# Tuning a nanobody against riboflavin synthase

The target is riboflavin synthase: MFTGIVEAIGRVVDIRPRLKEKGLRMMVEAPFYFKEDVGSGQSIAVNGTCLTVTEWKDHCFLTDISPETLDKTYFDQLSKGAGVNLERAMKFSDRVNGHWVTGHVDGIGKILKIESQGEFSKFIFEFKKEWMKYIVKKGSIAIDGISLTVNECMENQVEVMIIPETLQKTTLGQKKVGESVQVELDIIGKYVEKYIRP

The starting nanobody, numbered sequentially along its chain: EVQLVESGGGLVQAGGSLRLSCAASGFTISDFRVDWYRQAPGKQRVVVASILLAGYPSYSNSVKGRFTISRDNAKNTVYLQMNSLKPEDTAVYYCAAIQPGLYPDERLEYWGQGTQVTVSS

The two are predicted to dock like this:
């Protein structure tokens, strides 16, 4: 479980197909203290995707990405040198400063518009129409592992307002119109929709 | 010739400040993660700060809030600003530039010779 509060921007050191098994193997640079807290078999969110650490080398971690995860993410489009958002899995006593983020990406959205508003930036995303029933104004959503509040939503578009700190401390500050983002819908919205809908 | 050179060390009173420099020649510093290590007398070398390939800084708990790592690509140099120094910060400080890789032949690692920092009580 994660909170959607990105701790660091890492970098993809290497990403390549697994030779005799399906999926990708990825090596990711992380802050040196991550190794002290996250062992082999434990999880780190990479752009909001929960990935299992298989090994540490030089304060970089190795992880395998399953075909099922690849179907929901843009990892197969990443290359060596790409920046990625990192968050360690929650400890029992940790604060949830964002919202409950499972690290199970629901799919890919697209950036339609980025608009500066003083120090803030407005992002408008195009999402799948079928996701919109899980998204409400003032609700939470995770985008590339970043917990954000929905400012407006209509049809297949979602608007968020991004504060300067988020632009500086996450890959959102490097994104351009037309680029993809990984989206996780709020787990609370999924359960409410499932049990209230007749 | 590939070289990393630390400078800026010296003697300072507790509560004072120093700025360490790690100047690279023969390679581009921004292609590497740069770690600052320190080694106190009779102790093992430990990492205190790093600047990742992506430019993101990270710190050990012992220096967080007091030390700031930064990178100047135009000068091919990484800095460690050390504020609110304590006698416990007395050590030889080393910079290391690491280009990680999946295999040993894809990896590069360069070390400086160190600069002494002494904090008097």
């Amino acid at each position: 479980m994660f909170t959607g509060i990105v701790e660091a921007i890492g970098r993809v050191v290497d990403i390549r197909p697994r030779l005799k098994e399906k999926g990708l193997r990825m090596m990711v640079e992380a802050p040196f203290y991550f190794k002290e807290d996250v062992g082999s078999g434990q999880s780190i969110a990479v752009n909001g995707t929960c990935l299992t650490v298989t090994e540490w080398k030089d304060h970089c971690f190795l992880t395998d990405i399953s075909p099922e995860t690849l179907d929901k993410t843009y990892f197969d489009q990443l290359s060596k040198g790409a920046g990625v958002n990192l968050e360690r899995a929650m400890k029992f006593s940790d604060r949830v400063n964002g919202h409950w983020v499972t690290g199970h990406v629901d799919g890919i959205g697209k950036i339609l518009k980025i608009e500066s508003q003083g120090e803030f930036s407005k992002f408008i995303f195009e999402f799948k129409k079928e996701w919109m029933k899980y998204i409400v104004k003032k609700g939470s959503i995770a985008i590339d592992g970043i917990s954000l509040t929905v400012n407006e939503c209509m049809e297949n578009q979602v608007e968020v307002m991004i504060i300067p700190e988020t632009l500086q401390k996450t890959t959102l500050g490097q994104k351009k119109v037309g680029e993809s983002v990984q989206v996780e819908l709020d787990i609370i919205g999924k359960y409410v929709e499932k049990y209230i809908r007749p | 010739e590939v070289q990393l050179v630390e400078s800026g060390g010296g003697l300072v009173q507790a509560g004072g400040s120093l700025r360490l420099s790690c100047a690279a020649s023969g390679f581009t510093i921004s292609d590497f993660r740069v770690d600052w290590y320190r080694q106190a007398p009779g102790k093992q070398r430990v990492v205190v700060a790093s600047i990742l390939l992506a430019g993101y800084p990270s710190y050990s708990n012992s220096v967080k809030g007091r030390f700031t790592i930064s990178r100047d690509n135009a000068k091919n140099t990484v800095y460690l600003q050390m504020n609110s120094l304590k006698p416990e910060d007395t050590a030889v400080y080393y910079c290391a530039a690491i280009q990680p890789g999946l295999y040993p032949d894809e990896r590069l690692e360069y070390w400086g010779q160190g600069t002494q920092v002494t904090v008097s009580s």

All structures and binding changes here are a computational model's predictions, and none has been measured.

## CDR3 and the surface around target Val13 and Arg16

Round 1 makes Pro100Asp in the nanobody, and computed binding drops sharply. The proline rests against target Val13 and Cys60, whereas with aspartate the model cannot place the nanobody reliably. A likely reason is the cost of pushing a charge against nonpolar side chains, perhaps compounded by losing proline's restraint on the loop.

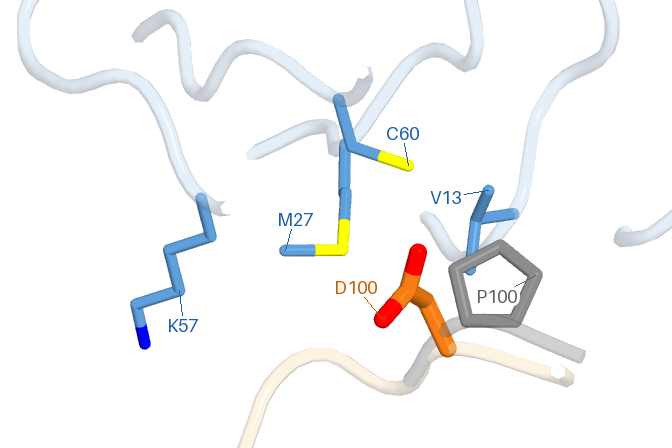
Pro100Asp, with the old side chain in gray, the new one in orange, and target Val13, Met27, Lys57 and Cys60 in blue. These views use one predicted model apiece and draw its polar contacts as dashes; some don't hold up in repeat predictions, and the text doesn't count them.

In round 2, Glu106Gln leaves predicted binding about the same. The glutamate forms a salt bridge with target Arg16 but also lies near the negative charge of target Asp14. Glutamine makes no lasting contact, so an attraction and a repulsion may be disappearing together. The starting design remains the running best.

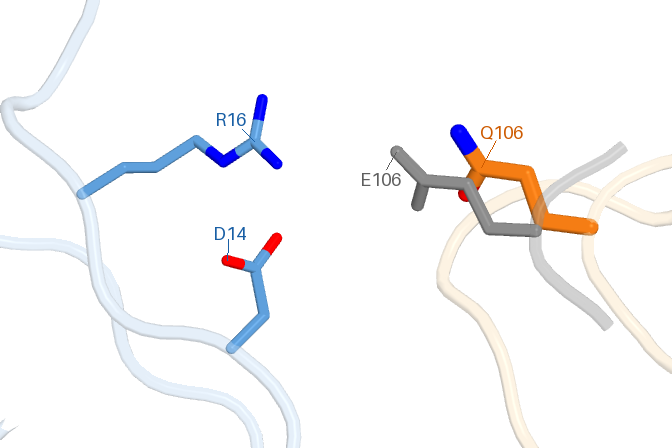
Glu106Gln beside target Asp14 and Arg16.

## CDR2 against target Phe32 and Glu29

Round 3 tries Ser58Val, which outperforms the start by a wide margin in silico. Serine lies against target Phe32 and Tyr33, while valine sits against target Pro31 and Phe32. Its branched hydrocarbon probably suits these nonpolar rings better than a small hydroxyl does. Elsewhere, binder Tyr56 gains contact with target Lys169, and binder Glu106 loses its salt bridge to target Arg16. Val58 is carried forward.

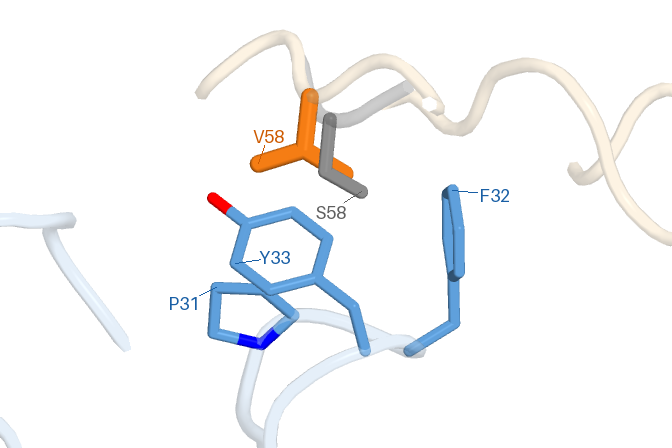
Ser58Val with target Pro31, Phe32 and Tyr33.

With Leu53Asp in round 4, the nanobody is far less likely to bind, by the model. Leucine leans on target Arg11 and Glu29, and its backbone hydrogen-bonds to both. The variant gives no trustworthy structure of the complex, so the cause is uncertain, but repulsion between the new carboxylate and Glu29 is plausible. Leucine stays.

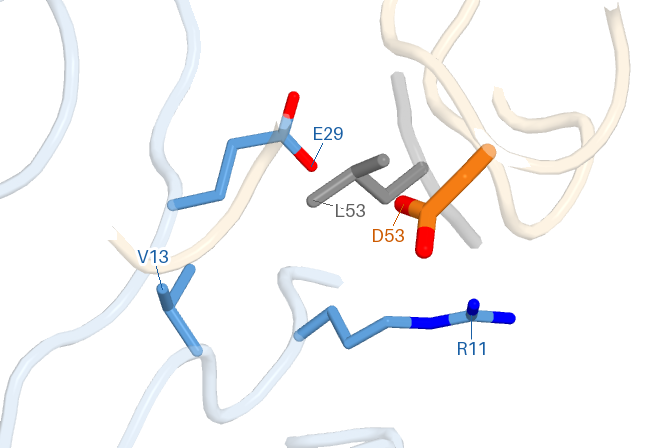
Leu53Asp, with the variant overlaid on the earlier pose, near target Arg11, Val13 and Glu29.

## CDR3 at target Asp58

Round 5 brings Arg107Ser, and predicted binding is reduced. The arginine's salt bridge to target Asp58 disappears, and serine finds no stable partner. The nanobody also shifts. Its Arg33 trades a salt bridge with target Glu29 for one with Asp58, and its Val47 leaves target Phe32. New contacts, from binder Leu52 to target His59 and from the binder's Ala54 backbone to target Glu29, apparently fail to compensate. Arg107 may help set the docking orientation, and it is retained.

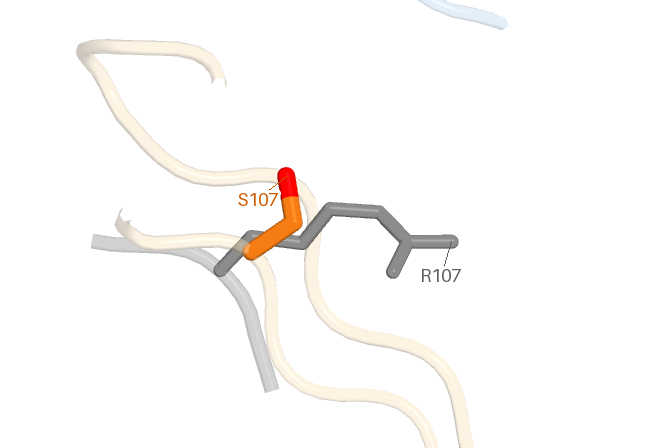
Arg107Ser, with the old binder overlaid on the new pose.

## CDR2 and the backbone of target Phe32

Round 6 tests Ser50Glu, and computed binding goes up. Both residues touch target Phe32, but glutamate also reaches its backbone with a hydrogen bond, which may account for the gain. Binder Arg33 adds a hydrogen bond to target His59, and binder Val58 now meets target Tyr33. Meanwhile, binder Ser60 loses contact with Phe32, and binder Glu106 is no longer close to target Asp14. The running best now carries Glu50 and Val58.

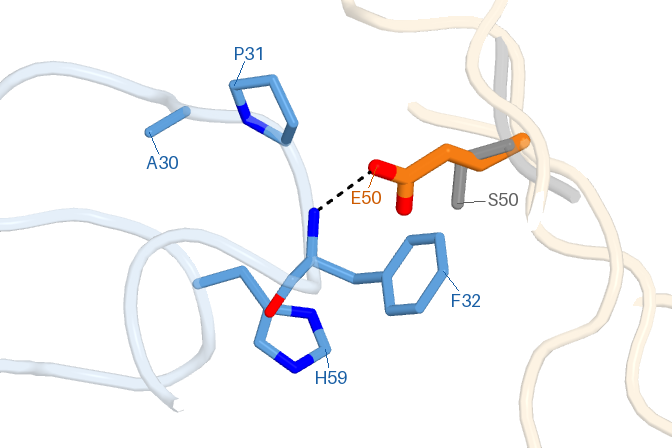
Ser50Glu among target Ala30, Pro31, Phe32 and His59.

Glu50Asp, in round 7, underperforms badly in silico. Aspartate keeps the charge but is one methylene shorter, and it only grazes target Phe32, without the backbone hydrogen bond. Binder Arg33 loses its bond to target His59, binder Ala54 leaves target Ile9, and binder Glu106 is again near target Asp14. Negative charge here seems useful only if it can reach a partner, so Glu50 stays.

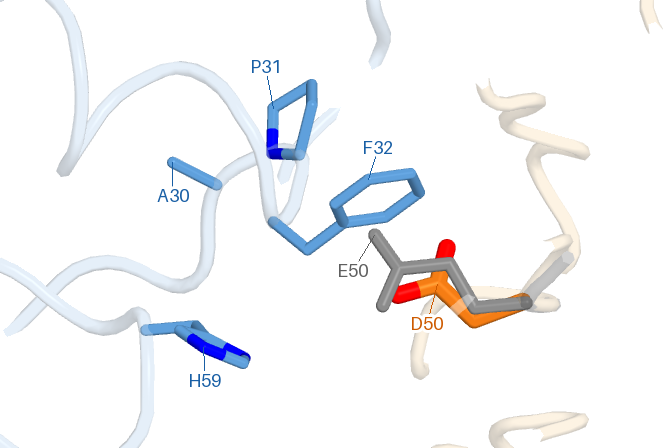
Glu50Asp with target Ala30, Pro31, Phe32 and His59.

## The loops facing target Arg11, Arg16 and Glu29

Round 8 makes Leu53Pro, with predicted binding essentially unchanged. Proline still touches target Arg11 but gives up leucine's backbone hydrogen bonds and its contact with target Glu29. Other bonds may make up the difference: the backbone of binder Asp31 bonds to Arg11, and binder Glu50 to target His59. Binder Arg33 pairs with target Asp58 while releasing the backbone of target Ala30. The edit is not kept.

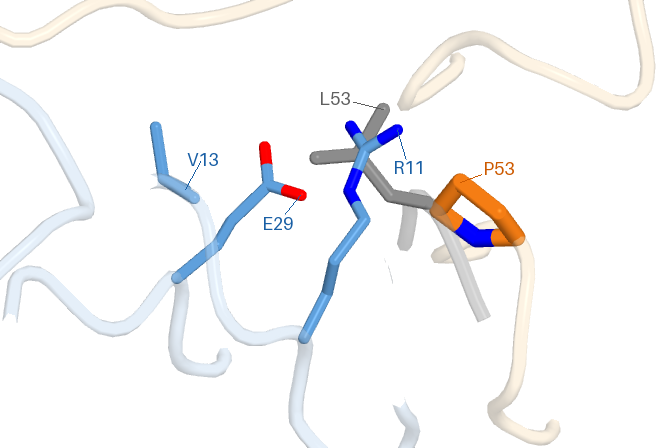
Leu53Pro next to target Arg11, Val13 and Glu29.

After Glu106Val in round 9, computed binding goes down. In the running best, this glutamate only brushes target Arg16, and valine holds no persistent contact. Binder Arg33 loses its hydrogen bond to target His59, but the local contacts do not explain the decline. Since glutamine is tolerated in the starting design, valine's branched, nonpolar shape may suit this loop poorly. Glu106 remains.

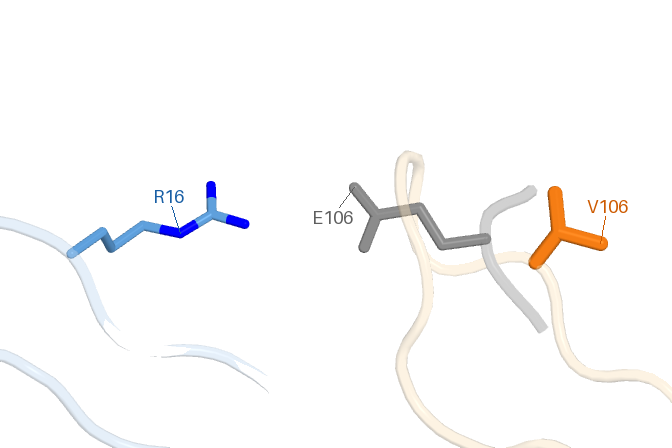
Glu106Val near target Arg16.

Round 10 introduces Arg33Ala in CDR1, and predicted binding is greatly reduced. The arginine forms a salt bridge with target Glu29 and hydrogen bonds with target His59 and the backbone of target Ala30. Alanine's methyl group can supply none of these, and the model finds no convincing arrangement for the complex. This suggests that Arg33 is a central polar anchor, and it stays in place.

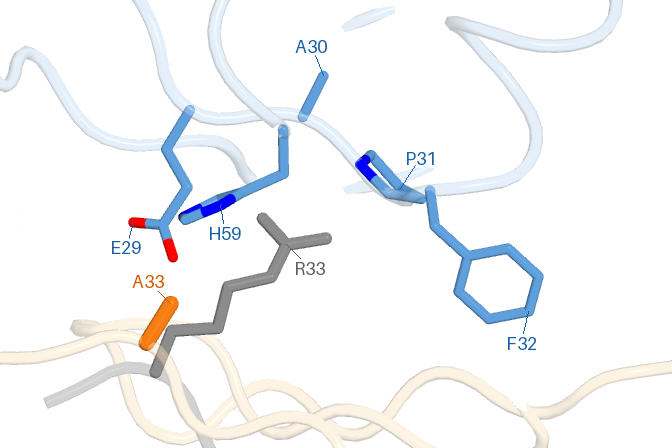
Arg33Ala with target Glu29, Ala30, Pro31, Phe32 and His59.

In round 11, Leu53Tyr performs about as well as the running best in silico. Tyrosine lies against target Arg11, without leucine's backbone bonds or its contact with target Glu29. As with proline, binder Arg33 swaps target Ala30 for Asp58, and binder Glu50 bonds to target His59. Binder Ser60 also regains target Phe32, while binder Ala54 loses target Ile9. Leucine is retained, but the position appears to accept very different uncharged shapes, which points to charge as aspartate's problem.

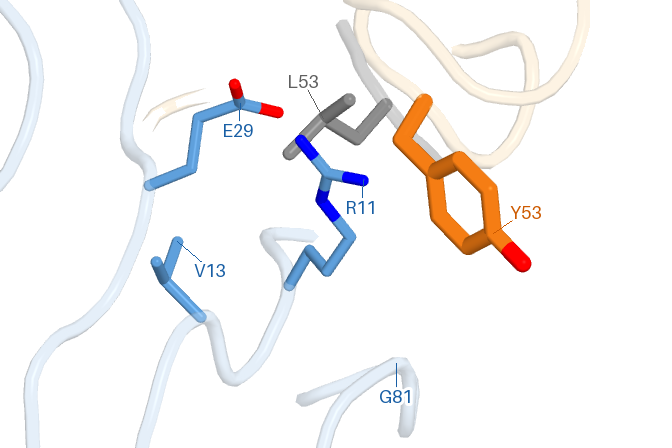
Leu53Tyr alongside target Arg11, Val13, Glu29 and Gly81.

Gly101Tyr, in round 12, makes the nanobody less likely to bind, by the model. This CDR3 glycine only skims target Val13 and Met27, and the much larger tyrosine adds just a faint touch on target Lys80. These contacts offer no clear cause, though the loop may need glycine's small size or backbone freedom. The edit is dropped.

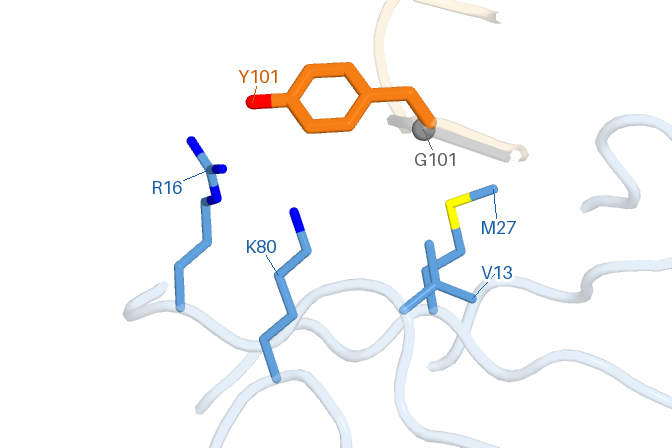
Gly101Tyr with target Val13, Arg16, Met27 and Lys80.

## CDR2 near target Ile9 and Tyr33

Round 13 tries Ala54Ser, and predicted binding improves. Alanine simply rests on target Ile9. Serine preserves that contact, extends it to target Gly10 and hydrogen-bonds to the Ile9 backbone, so its hydroxyl probably helps by satisfying a polar group on this strand. Binder Arg33 fits less snugly against target Glu29 but keeps the salt bridge. Ser54 joins Glu50 and Val58 in the running best.

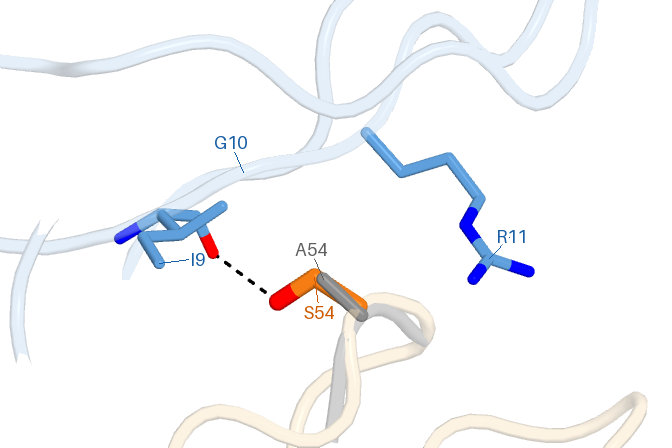
Ala54Ser beside target Ile9, Gly10 and Arg11.

With Tyr59Phe in round 14, computed binding hardly moves. Tyrosine has only a glancing contact with target Phe32, and phenylalanine is similarly peripheral to target Phe32 and Tyr33. The hydroxyl appears to matter little, and the running best keeps Tyr59.

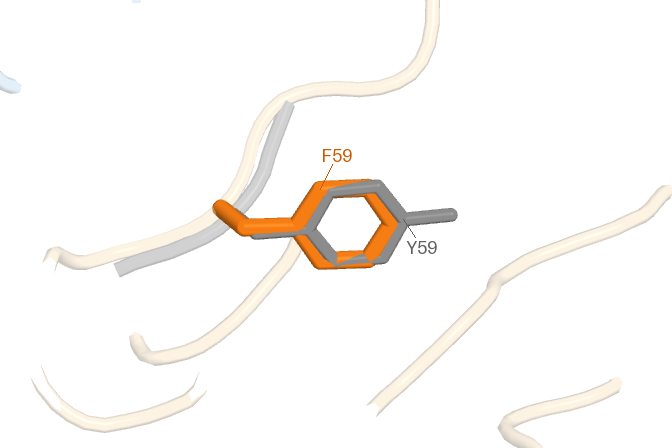
Tyr59Phe on the nanobody in close-up.

Round 15 makes Ser54Thr, which comes out about level in silico. Threonine keeps the hydrogen bond to the target's Ile9 backbone and the contacts with Ile9 and Gly10, and also touches target Arg11. The shared hydroxyl seems to be the useful feature, with no evident return on the extra methyl. Ser54 stays.

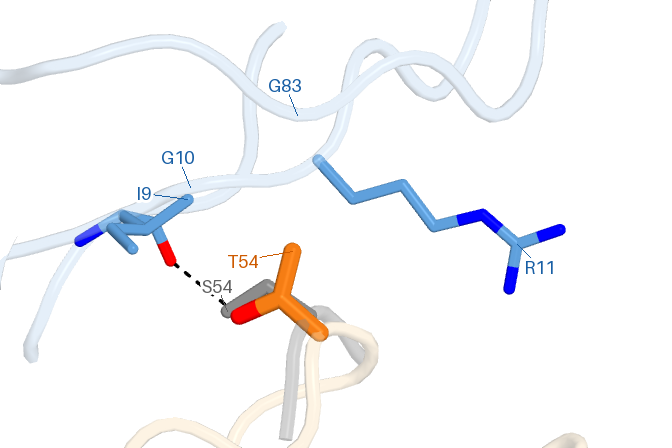
Ser54Thr with target Ile9, Gly10, Arg11 and Gly83.

## The whole interface

The best design overall carries Ser50Glu, Ala54Ser and Ser58Val, and its predicted binding is much improved over the start: EVQLVESGGGLVQAGGSLRLSCAASGFTISDFRVDWYRQAPGKQRVVVAEILLSGYPVYSNSVKGRFTISRDNAKNTVYLQMNSLKPEDTAVYYCAAIQPGLYPDERLEYWGQGTQVTVSS

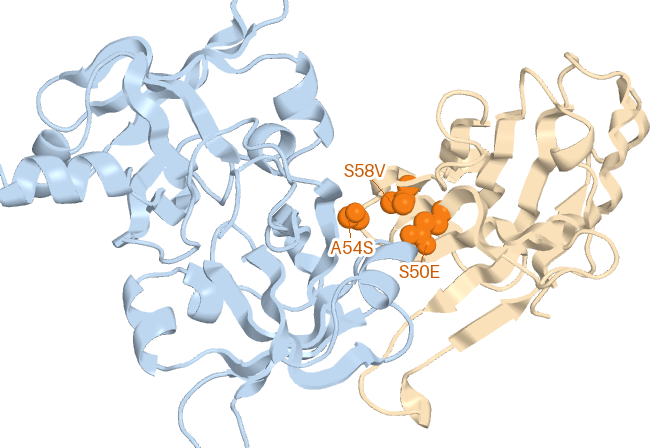
The final complex, with the target in pale blue, the binder in pale orange, and the side chains from Ser50Glu, Ala54Ser and Ser58Val as orange spheres.

The predictions favor a binder that keeps Arg33 against target Glu29, Ala30 and His59, Arg107 against target Asp58, and Pro100 on target Val13 and Cys60. Binder Val47, Leu52, Tyr56 and Leu102 also line the confidently modelled interface, though no round tests them.

In CDR2, the model prefers a compact nonpolar side chain at 58 for the target's Pro31, Phe32 and Tyr33 patch. It also rewards side chains that reach the target's backbone: glutamate at 50 for Phe32, and serine or threonine at 54 for Ile9. Binder position 53 accepts leucine, proline or tyrosine, and 59 takes tyrosine or phenylalanine.

The predictions argue against aspartate at binder positions 50, 53 and 100, trimming either anchoring arginine to a small residue, tyrosine in place of Gly101, and valine at 106.